A phenylalanine set just after a proline, at the start of a helix, marks this site on FAD synthase from Methanosphaera stadtmanae, the target of a 94-residue minibinder. Every structure and effect described here is computed, not measured.

Target sequence: MASGTFDIIHPGHGFYLSESKKLGGDNAILMVVVATDKTVKNHKRVPIVGEKQRCEMVSMLKGVDEAYVGDEKDPFKIVKEKKPDIITIGPDQNFNPDSLHKSLLKKGLDIKVVKINDYKKFELDSSCKIIRKIKQTDFDMDYLENCQ

Starting binder: GYEDYILYVYGADDEEPKEMNKSEFEKYLQEEYDLSEEAAKKIADAVLNNEELEDDIDGKKLVVSKGGGYWDGMKFVEIGDKFVDINVQYSRNQ

Predicted complex (target, then binder):
């Protein structure tokens, strides 16, 4: 099971999910849980793309077998329901995987927690970089006003 | 900032979280985990200020670790050999 915000999809997301699937071996089922709009807003920023659309987009990414929106109150709910063998933590998710592993064990869930430390660098390899470039770009407002 | 919040507190054997404010959480820690007022306040402050903690008070090891990414808002708390998880949720945007 991989996880994250997945607001504006970029190649770093694709690499993280590919590495996560490899950990499960040849017959891996890759489940992905996306953070709710409320969780992202409360702890980071207002997401550009709503949680349902973020989840739909993730479900279409190569190698993703299933995608879900997490629970607002209990981030463990989907883990208890799906009981993955492995949970992966992204390279930009700055927390100790051992803390989550201990919490899961105390809940009777023997699930491996693995941080993906490898990454591929791209010019626009974060949602923040993409948003910054959009804000720095001088768009023709007549073009933007005609979006259908 | 953090004036409007709810703590979802998961005791070791709890199926469902308990909703608390800071004051209720401090009392919960003192009563259920046999913590001094000082130790309970340090944990509650670390949880609400989004800070990590490693300390030893009254012979008990206190650890507060925070989550990230999808696990943002989670706090993983060790009190001696006991464990309690907290999910910090804000009730309104400021």
């Amino acid at each position: 099971m991989a996880s994250g915000t997945f607001d504006i999809i970029h190649p770093g997301h694709g690499f993280y999910l590919s590495e996560s699937k490899k950990l499960g071996g040849d017959n891996a089922i890759l489940m992905v849980v996306v953070a709710t709009d409320k969780t992202v807003k409360n702890h980071k920023r207002v997401p550009i793309v709503g949680e349902k659309q973020r989840c739909e987009m993730v479900s279409m990414l190569k190698g993703v077998d299933e995608a879900y929106v997490g629970d607002e109150k209990d981030p463990f709910k989907i883990v208890k329901e799906k009981k993955p063998d492995i949970i992966t933590i992204g390279p930009d998710q700055n927390f100790n995987p051992d803390s989550l592993h201990k919490s899961l064990l105390k809940k009777g869930l023997d699930i491996k927690v693995v941080k993906i430390n490898d990454y591929k660098k791209f010019e626009l390899d974060s949602s923040c970089k993409i948003i910054r470039k959009i804000k720095q770009t001088d768009f023709d407002m007549d073009y933007l006003e005609n979006c259908q | 900032g953090y004036e409007d919040y709810i703590l979802y507190v998961y005791g070791a054997d709890d199926e469902e979280p308990k909703e608390m404010n800071k004051s209720e959480f401090e009392k919960y820690l003192q009563e259920e985990y046999d913590l001094s007022e000082e130790a309970a306040k340090k944990i509650a402050d670390a949880v609400l200020n989004n800070e990590e903690l490693e300390d030893d008070i009254d012979g008990k090891k206190l650890v507060v670790s925070k989550g990230g990414g999808y696990w943002d808002g989670m706090k993983f708390v060790e009190i001696g050999d006991k464990f309690v998880d907290i999910n910090v949720q804000y009730s309104r945007n400021q």

Each round makes substitutions in the parent, the best design so far, and is compared with it.

Round 1 changes glycine 67 to serine and phenylalanine 76 to alanine. The binder's loop Gly67 grazes target Phe95, while its Phe76, on strand 5, rests against target Ser99, Leu100 and Ser103. When the pair is modeled, the complex is greatly destabilized. No reliable pose emerges. Losing the ring's cover over the target helix is a likely cause, though the serine may contribute.

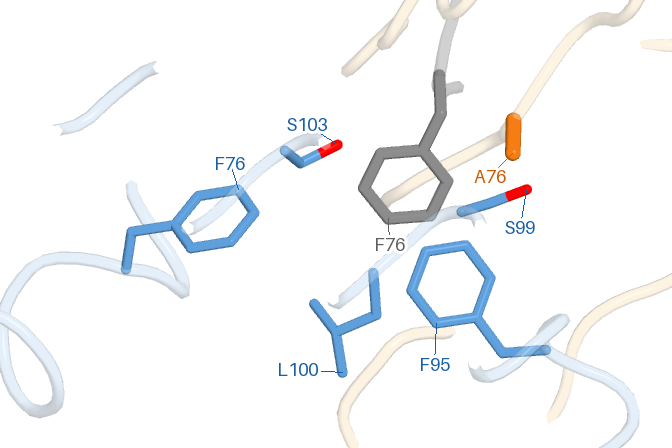
Binder phenylalanine 76 to alanine, with the old side chain gray, the new one orange, and target residues including Ser99, Leu100 and Ser103 blue. Only one of the repeated predictions is pictured each time, with dashes for its possible hydrogen bonds; the text goes by what most predictions agree on, which may be fewer bonds.

Round 2 changes alanine 12 to methionine, in a binder loop that brushes target Lys106. With methionine, the modeled binder appears to bind about as tightly. The longer side chain still only skims the lysine, apparently finding nothing to fill.

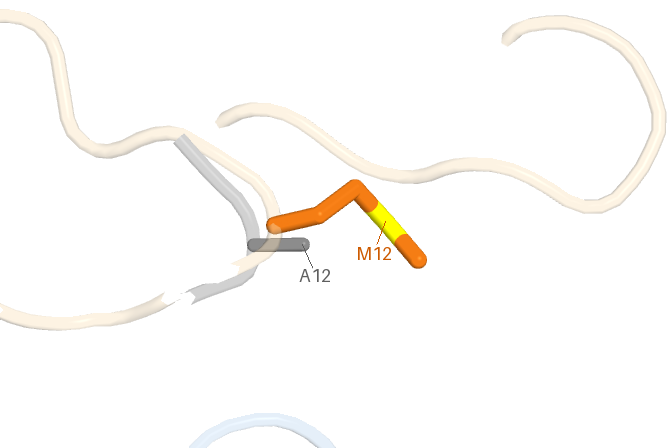
Binder alanine 12 to methionine, with no target residue close enough to draw.

Round 3 changes aspartate 85 to serine on strand 6. The aspartate hydrogen-bonds to target Ser103 and forms a salt bridge with target Lys107. Modeling suggests that the binder retains its affinity. Serine keeps the hydrogen bond, so the lost salt bridge seems dispensable, as exposed ones often are.

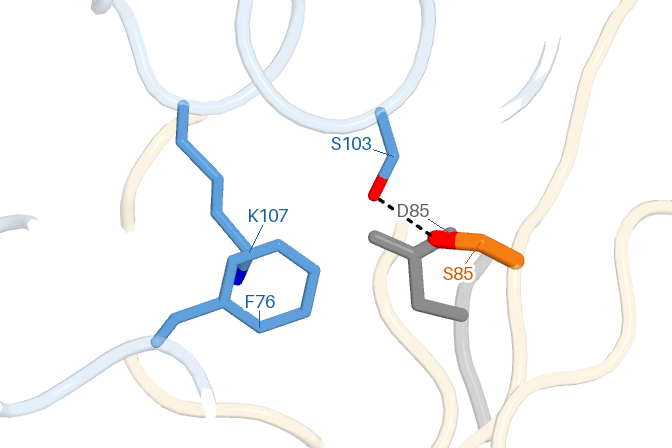
Binder aspartate 85 to serine, near target Phe76, Ser103 and Lys107.

Round 4 changes tryptophan 71 to tyrosine and glutamine 89 to asparagine. The loop tryptophan sits among target Pro75, Phe76, Val79, Phe95 and Leu100, and the strand 6 glutamine hydrogen-bonds to the backbone of target Glu72. The pair is predicted to leave binding essentially unchanged. Tyrosine gives up target Val79 and Phe95 but reaches Ile89, while the asparagine bonds to target Asn42. Another aromatic ring can apparently serve in this hydrophobic pocket.

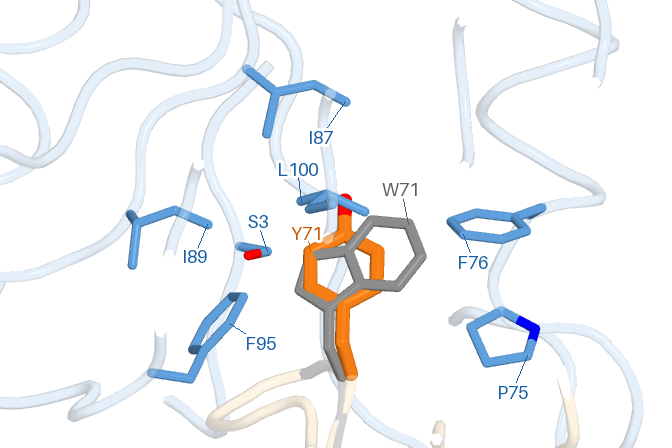
Binder tryptophan 71 to tyrosine, among target Pro75, Phe76, Ile89, Phe95 and Leu100.

Round 5 changes the same pocket residue alone, tryptophan 71 to leucine. The predicted outcome is a loss of affinity. Leucine retains target Pro75, Phe95 and Leu100 but misses Phe76 and Val79, and binder Tyr70 loses touch with target Gly70. Hydrophobicity alone seems insufficient without a broad ring to fill the space.

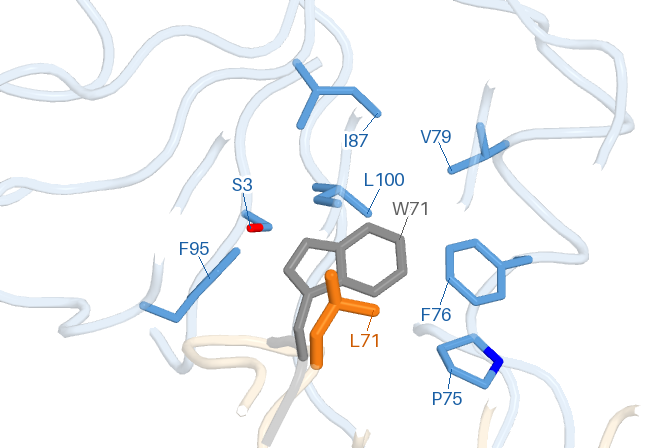
Binder tryptophan 71 to leucine, among target Pro75, Phe76, Val79, Phe95 and Leu100.

Round 6 changes asparagine 93 to methionine near the binder's C-terminus, which makes no lasting target contact. With methionine in place, the binder plausibly binds about the same in the model. This residue also stays clear of the target, and a new salt bridge between binder Glu19 and target Lys73 brings no evident benefit.

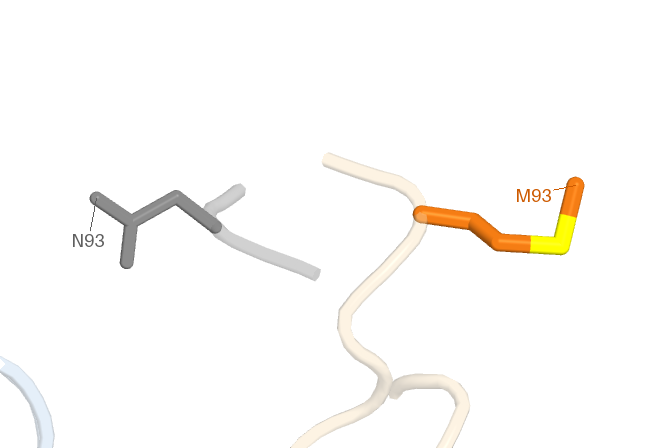
Binder asparagine 93 to methionine, with the old binder laid onto the new pose and no target residue near enough to draw.

Round 7 changes tryptophan 71 to tyrosine and phenylalanine 76 to threonine, replacing the binder rings that flank target Leu100. When both are modeled, the complex is severely destabilized. No dependable pose is found. Since the tyrosine was tolerated in round 4, suspicion falls on the small, polar threonine, although the substitutions may compound each other.

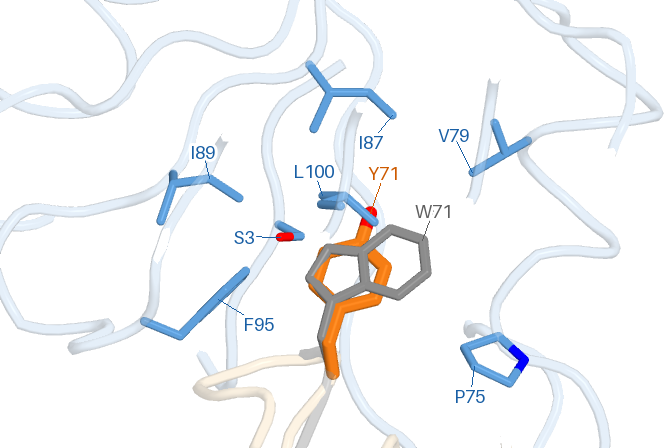
Binder tryptophan 71 to tyrosine, with target Pro75, Val79, Phe95 and Leu100.

Round 8 changes aspartate 72 to alanine and glycine 73 to asparagine. In this binder loop, the aspartate leans on target His43 and pairs with Lys44, while the glycine hardly meets His43. With both substitutions, the modeled binder appears to bind more tightly, and it becomes the parent. Ala72 keeps the histidine contact without the salt bridge. Asn73 hydrogen-bonds to target Asn42, His43 and the backbone of Thr39, and binder Val88 shifts its backbone bond from His43 to Asn42. An amide, both donor and acceptor, probably suits this polar helix, though the alanine's share cannot be separated.

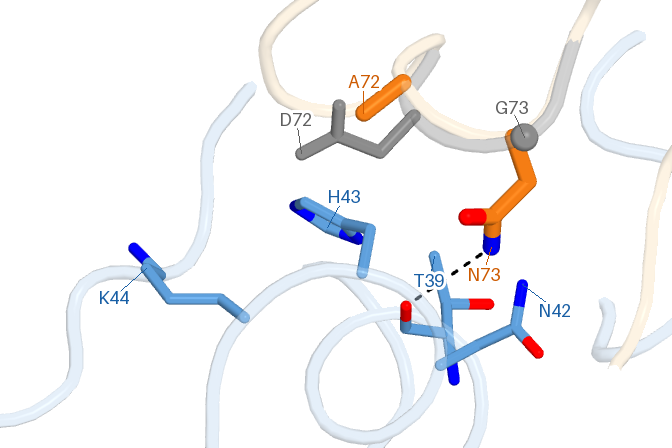
Binder aspartate 72 to alanine and glycine 73 to asparagine, beside target Thr39, Asn42, His43 and Lys44.

Round 9 changes glutamate 19 to aspartate on strand 2 and phenylalanine 83 to leucine on strand 6. The glutamate grazes target Lys73, and the ring lies against target Ser103 and Lys106. Modeling suggests that affinity is retained. Asp19 forms a salt bridge with Lys73, while Leu83 meets target Lys102 and Ser103 and bonds through its backbone to Lys106. This lysine-rich edge does not seem to need a ring.

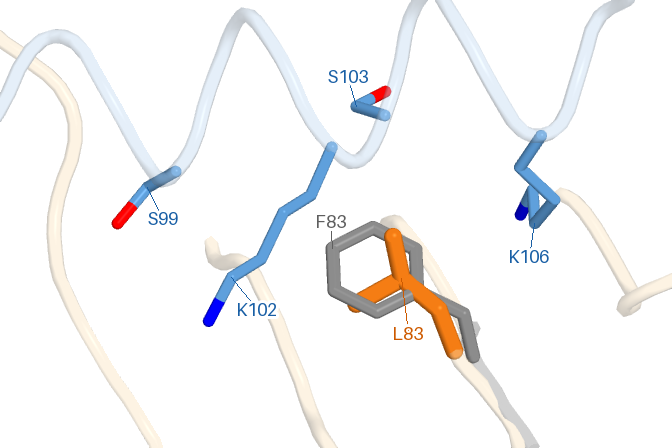
Binder phenylalanine 83 to leucine, near target Lys102, Ser103 and Lys106.

Round 10 changes glycine 67 to glutamate and alanine 72 to glutamate, loop positions beside target Phe95 and His43 respectively. The pair is predicted to weaken binding. Glu67 presses on Phe95, and Glu72 holds His43 and pairs with target Arg45, but binder Tyr8 and Tyr10 lose their contacts with target Lys73 and Asp74. The bulkier, charged residues may shift the binder at the expense of strand 1.

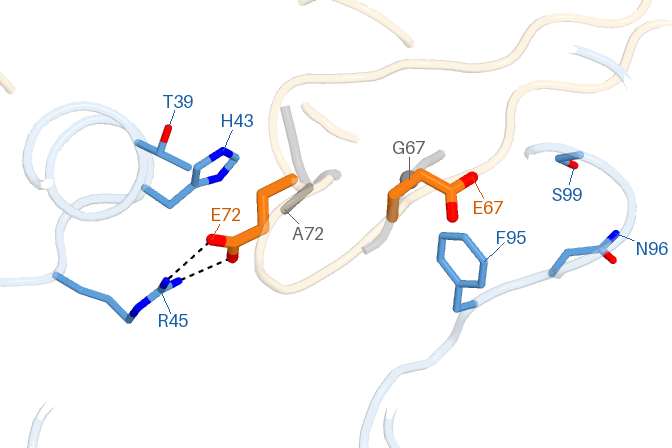
Binder glycine 67 to glutamate and alanine 72 to glutamate, with target His43, Arg45 and Phe95.

Round 11 changes tryptophan 71 to methionine, in the hydrophobic pocket, and alanine 72 to tyrosine, against target His43. The predicted outcome is lower affinity. Met71 misses target Val79. Tyr72 spreads over target Thr39, His43 and Lys44, while binder Asn73 loses its hydrogen bonds to Thr39 and Asn42. Either a less well filled pocket or a crowded asparagine could be responsible.

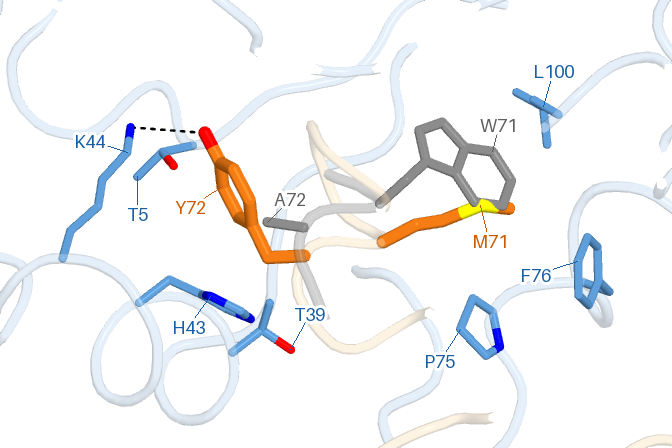
Binder tryptophan 71 to methionine and alanine 72 to tyrosine, with target Thr39, His43, Lys44, Pro75 and Leu100.

Round 12 changes tyrosine 70 to tryptophan. This loop tyrosine nestles among target Ser3, Val33, Ala35, Gly70 and Pro75 and hydrogen-bonds to the proline's backbone. With tryptophan in place, the binder plausibly binds worse in the model. The larger ring keeps those neighbors and adds target Thr39, but the hydrogen bond disappears, as does one from binder Gln89 to target Lys38. Tyrosine's size and hydroxyl probably fit this recess better.

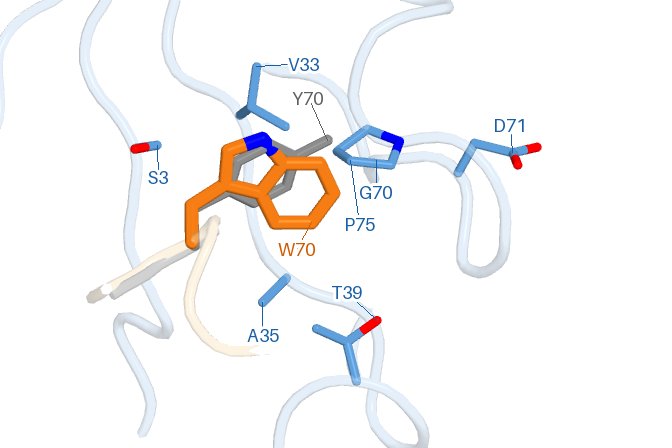
Binder tyrosine 70 to tryptophan, among target Ser3, Val33, Ala35, Thr39, Gly70 and Pro75.

Round 13 changes phenylalanine 83 to valine and glutamine 89 to asparagine. The ring contacts target Ser103 and Lys106, and the glutamine bonds to target Lys38 and the Glu72 backbone. When the pair is modeled, the complex is largely unaffected. Valine keeps only Lys106, and asparagine is too short to keep the bonds, though binder Asn87 picks up the Glu72 backbone. The lost contacts seem to contribute little.

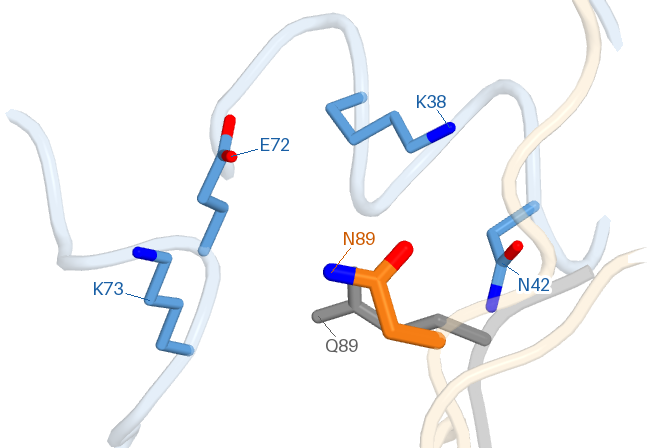
Binder glutamine 89 to asparagine, near target Lys38, Asn42 and Glu72.

Round 14 changes tyrosine 10 to methionine on strand 1, where the tyrosine lies on target Asp74 and hydrogen-bonds to the backbone of target Lys73. With methionine, the modeled binder appears to bind more tightly, and it is the new parent. Met10 keeps the Asp74 contact without the hydrogen bond. Binder Pro17 now also meets Asp74, and the binder's Phe76 and Asp85 both reach the target's Phe76. A slimmer, flexible side chain may let the surfaces settle closer.

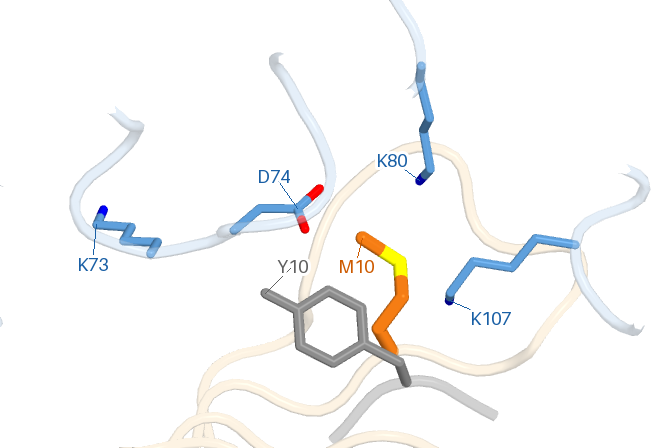
Binder tyrosine 10 to methionine, near target Lys73, Asp74, Lys80 and Lys107.

Round 15 changes lysine 66 to methionine on strand 4 and arginine 92 to asparagine in the binder's tail. The lysine skims target Phe95, and the arginine has no persistent partner. Modeling suggests that the binder keeps its affinity. Neither replacement engages the target any further, so these charges appear peripheral.

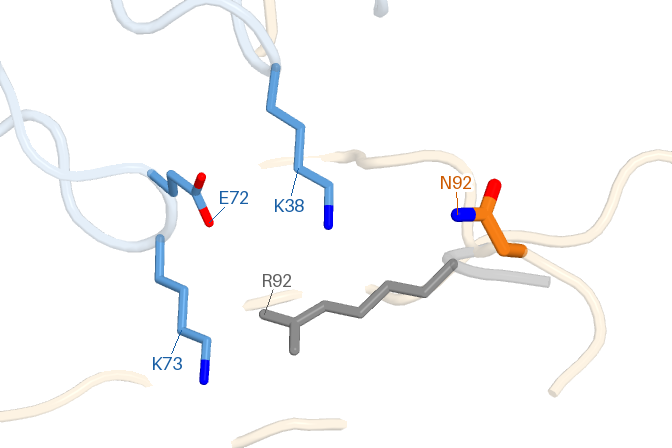
Binder arginine 92 to asparagine, with target Lys38, Glu72 and Lys73.

Round 16 changes methionine 10 to glutamate and phenylalanine 76 to leucine. The methionine rests on target Asp74, and the ring spans target Phe76, Phe95, Ser99, Leu100 and Ser103. The pair is predicted to weaken binding greatly. Glu10 pairs with target Lys80 and Lys107 but brings its negative charge close to Asp74, while Leu76 retains only Phe95 and Ser99. Repulsion and lost hydrophobic cover probably both contribute.

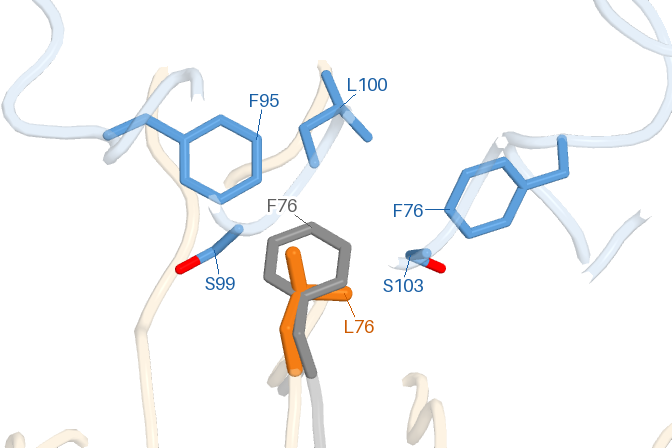
Binder phenylalanine 76 to leucine, against target Phe76, Phe95, Ser99, Leu100 and Ser103.

Round 17 changes phenylalanine 25 to leucine, in helix 1 with no lasting target contact, and glutamine 89 to methionine, where the glutamine bonds to the backbone of target Glu72. The predicted outcome is a gain of affinity, and both substitutions are carried forward. Leu25 stays off the interface, while Met89 lies against target Lys38 and Asn42. Nonpolar contact along those side chains may be worth more than an exposed hydrogen bond, though an indirect effect of the leucine cannot be excluded.

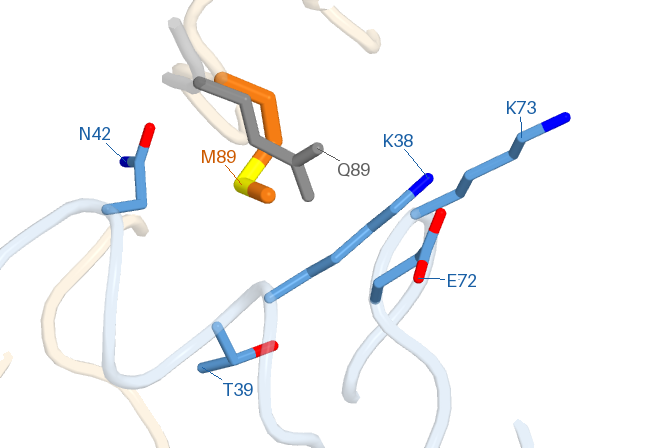
Binder glutamine 89 to methionine, beside target Lys38, Asn42 and Glu72.

Round 18 changes phenylalanine 76 to leucine and aspartate 85 to phenylalanine. The parent's ring covers target Phe95, Ser99 and Leu100, and its aspartate touches target Phe76 and bonds to Ser103 and Lys107. With this pair in place, the binder plausibly binds worse in the model. Leu76 keeps only Ser99. Phe85 lies on the aspartate's partners without the polar bonds, and binder Ser65 loses its hydrogen bond to target Ser99. A ring at 85 apparently cannot replace the one at 76.

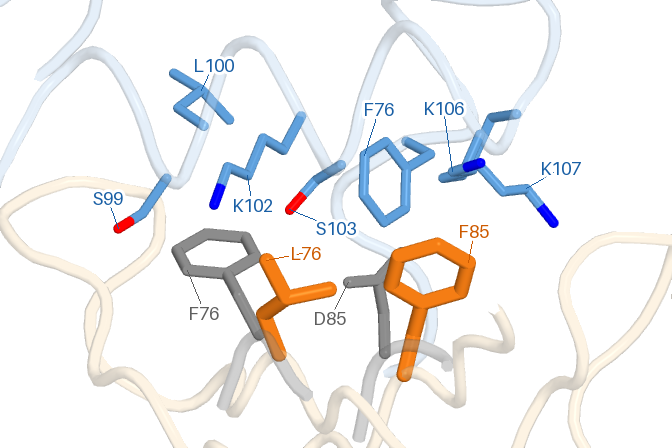
Binder phenylalanine 76 to leucine and aspartate 85 to phenylalanine, with target Phe76, Ser99, Leu100, Ser103 and Lys107.

The best design is that of round 17, carrying Met10, Leu25, Ala72, Asn73 and Met89. It is predicted to bind far better than the start, with a confidently modeled interface.

Final binder: GYEDYILYVMGADDEEPKEMNKSELEKYLQEEYDLSEEAAKKIADAVLNNEELEDDIDGKKLVVSKGGGYWANMKFVEIGDKFVDINVMYSRNQ

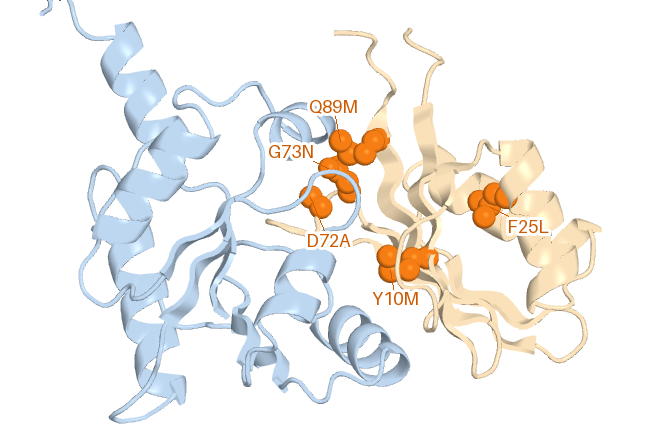
The final complex, with the target pale blue, the binder pale orange and side chains that differ from the start as orange spheres.

For this target, the predictions favor an aromatic core. Binder Tyr70 fills the recess by target Val33 and Ala35 and bonds to the Pro75 backbone. Position 71 needs a broad ring, tryptophan or perhaps tyrosine, between target Pro75, Phe76 and Leu100. Binder Phe76 covers target Phe95, Ser99 and Leu100, and every design replacing it fares worse, though always alongside another substitution.

Around that core, the predictions favor a small residue at binder position 72 with asparagine at 73, facing target Thr39, Asn42 and His43. They also favor methionine at 10 against target Asp74 and, less certainly, at 89 against target Lys38 and Asn42. Binder positions 12, 19, 66, 83, 92 and 93 tolerate the changes tried, and extra salt bridges bring no evident gain. The modeling argues against tryptophan at 70, aliphatic side chains at 71 and smaller ones at 76, and more tentatively against bulk at 72 or a negative charge beside target Asp74.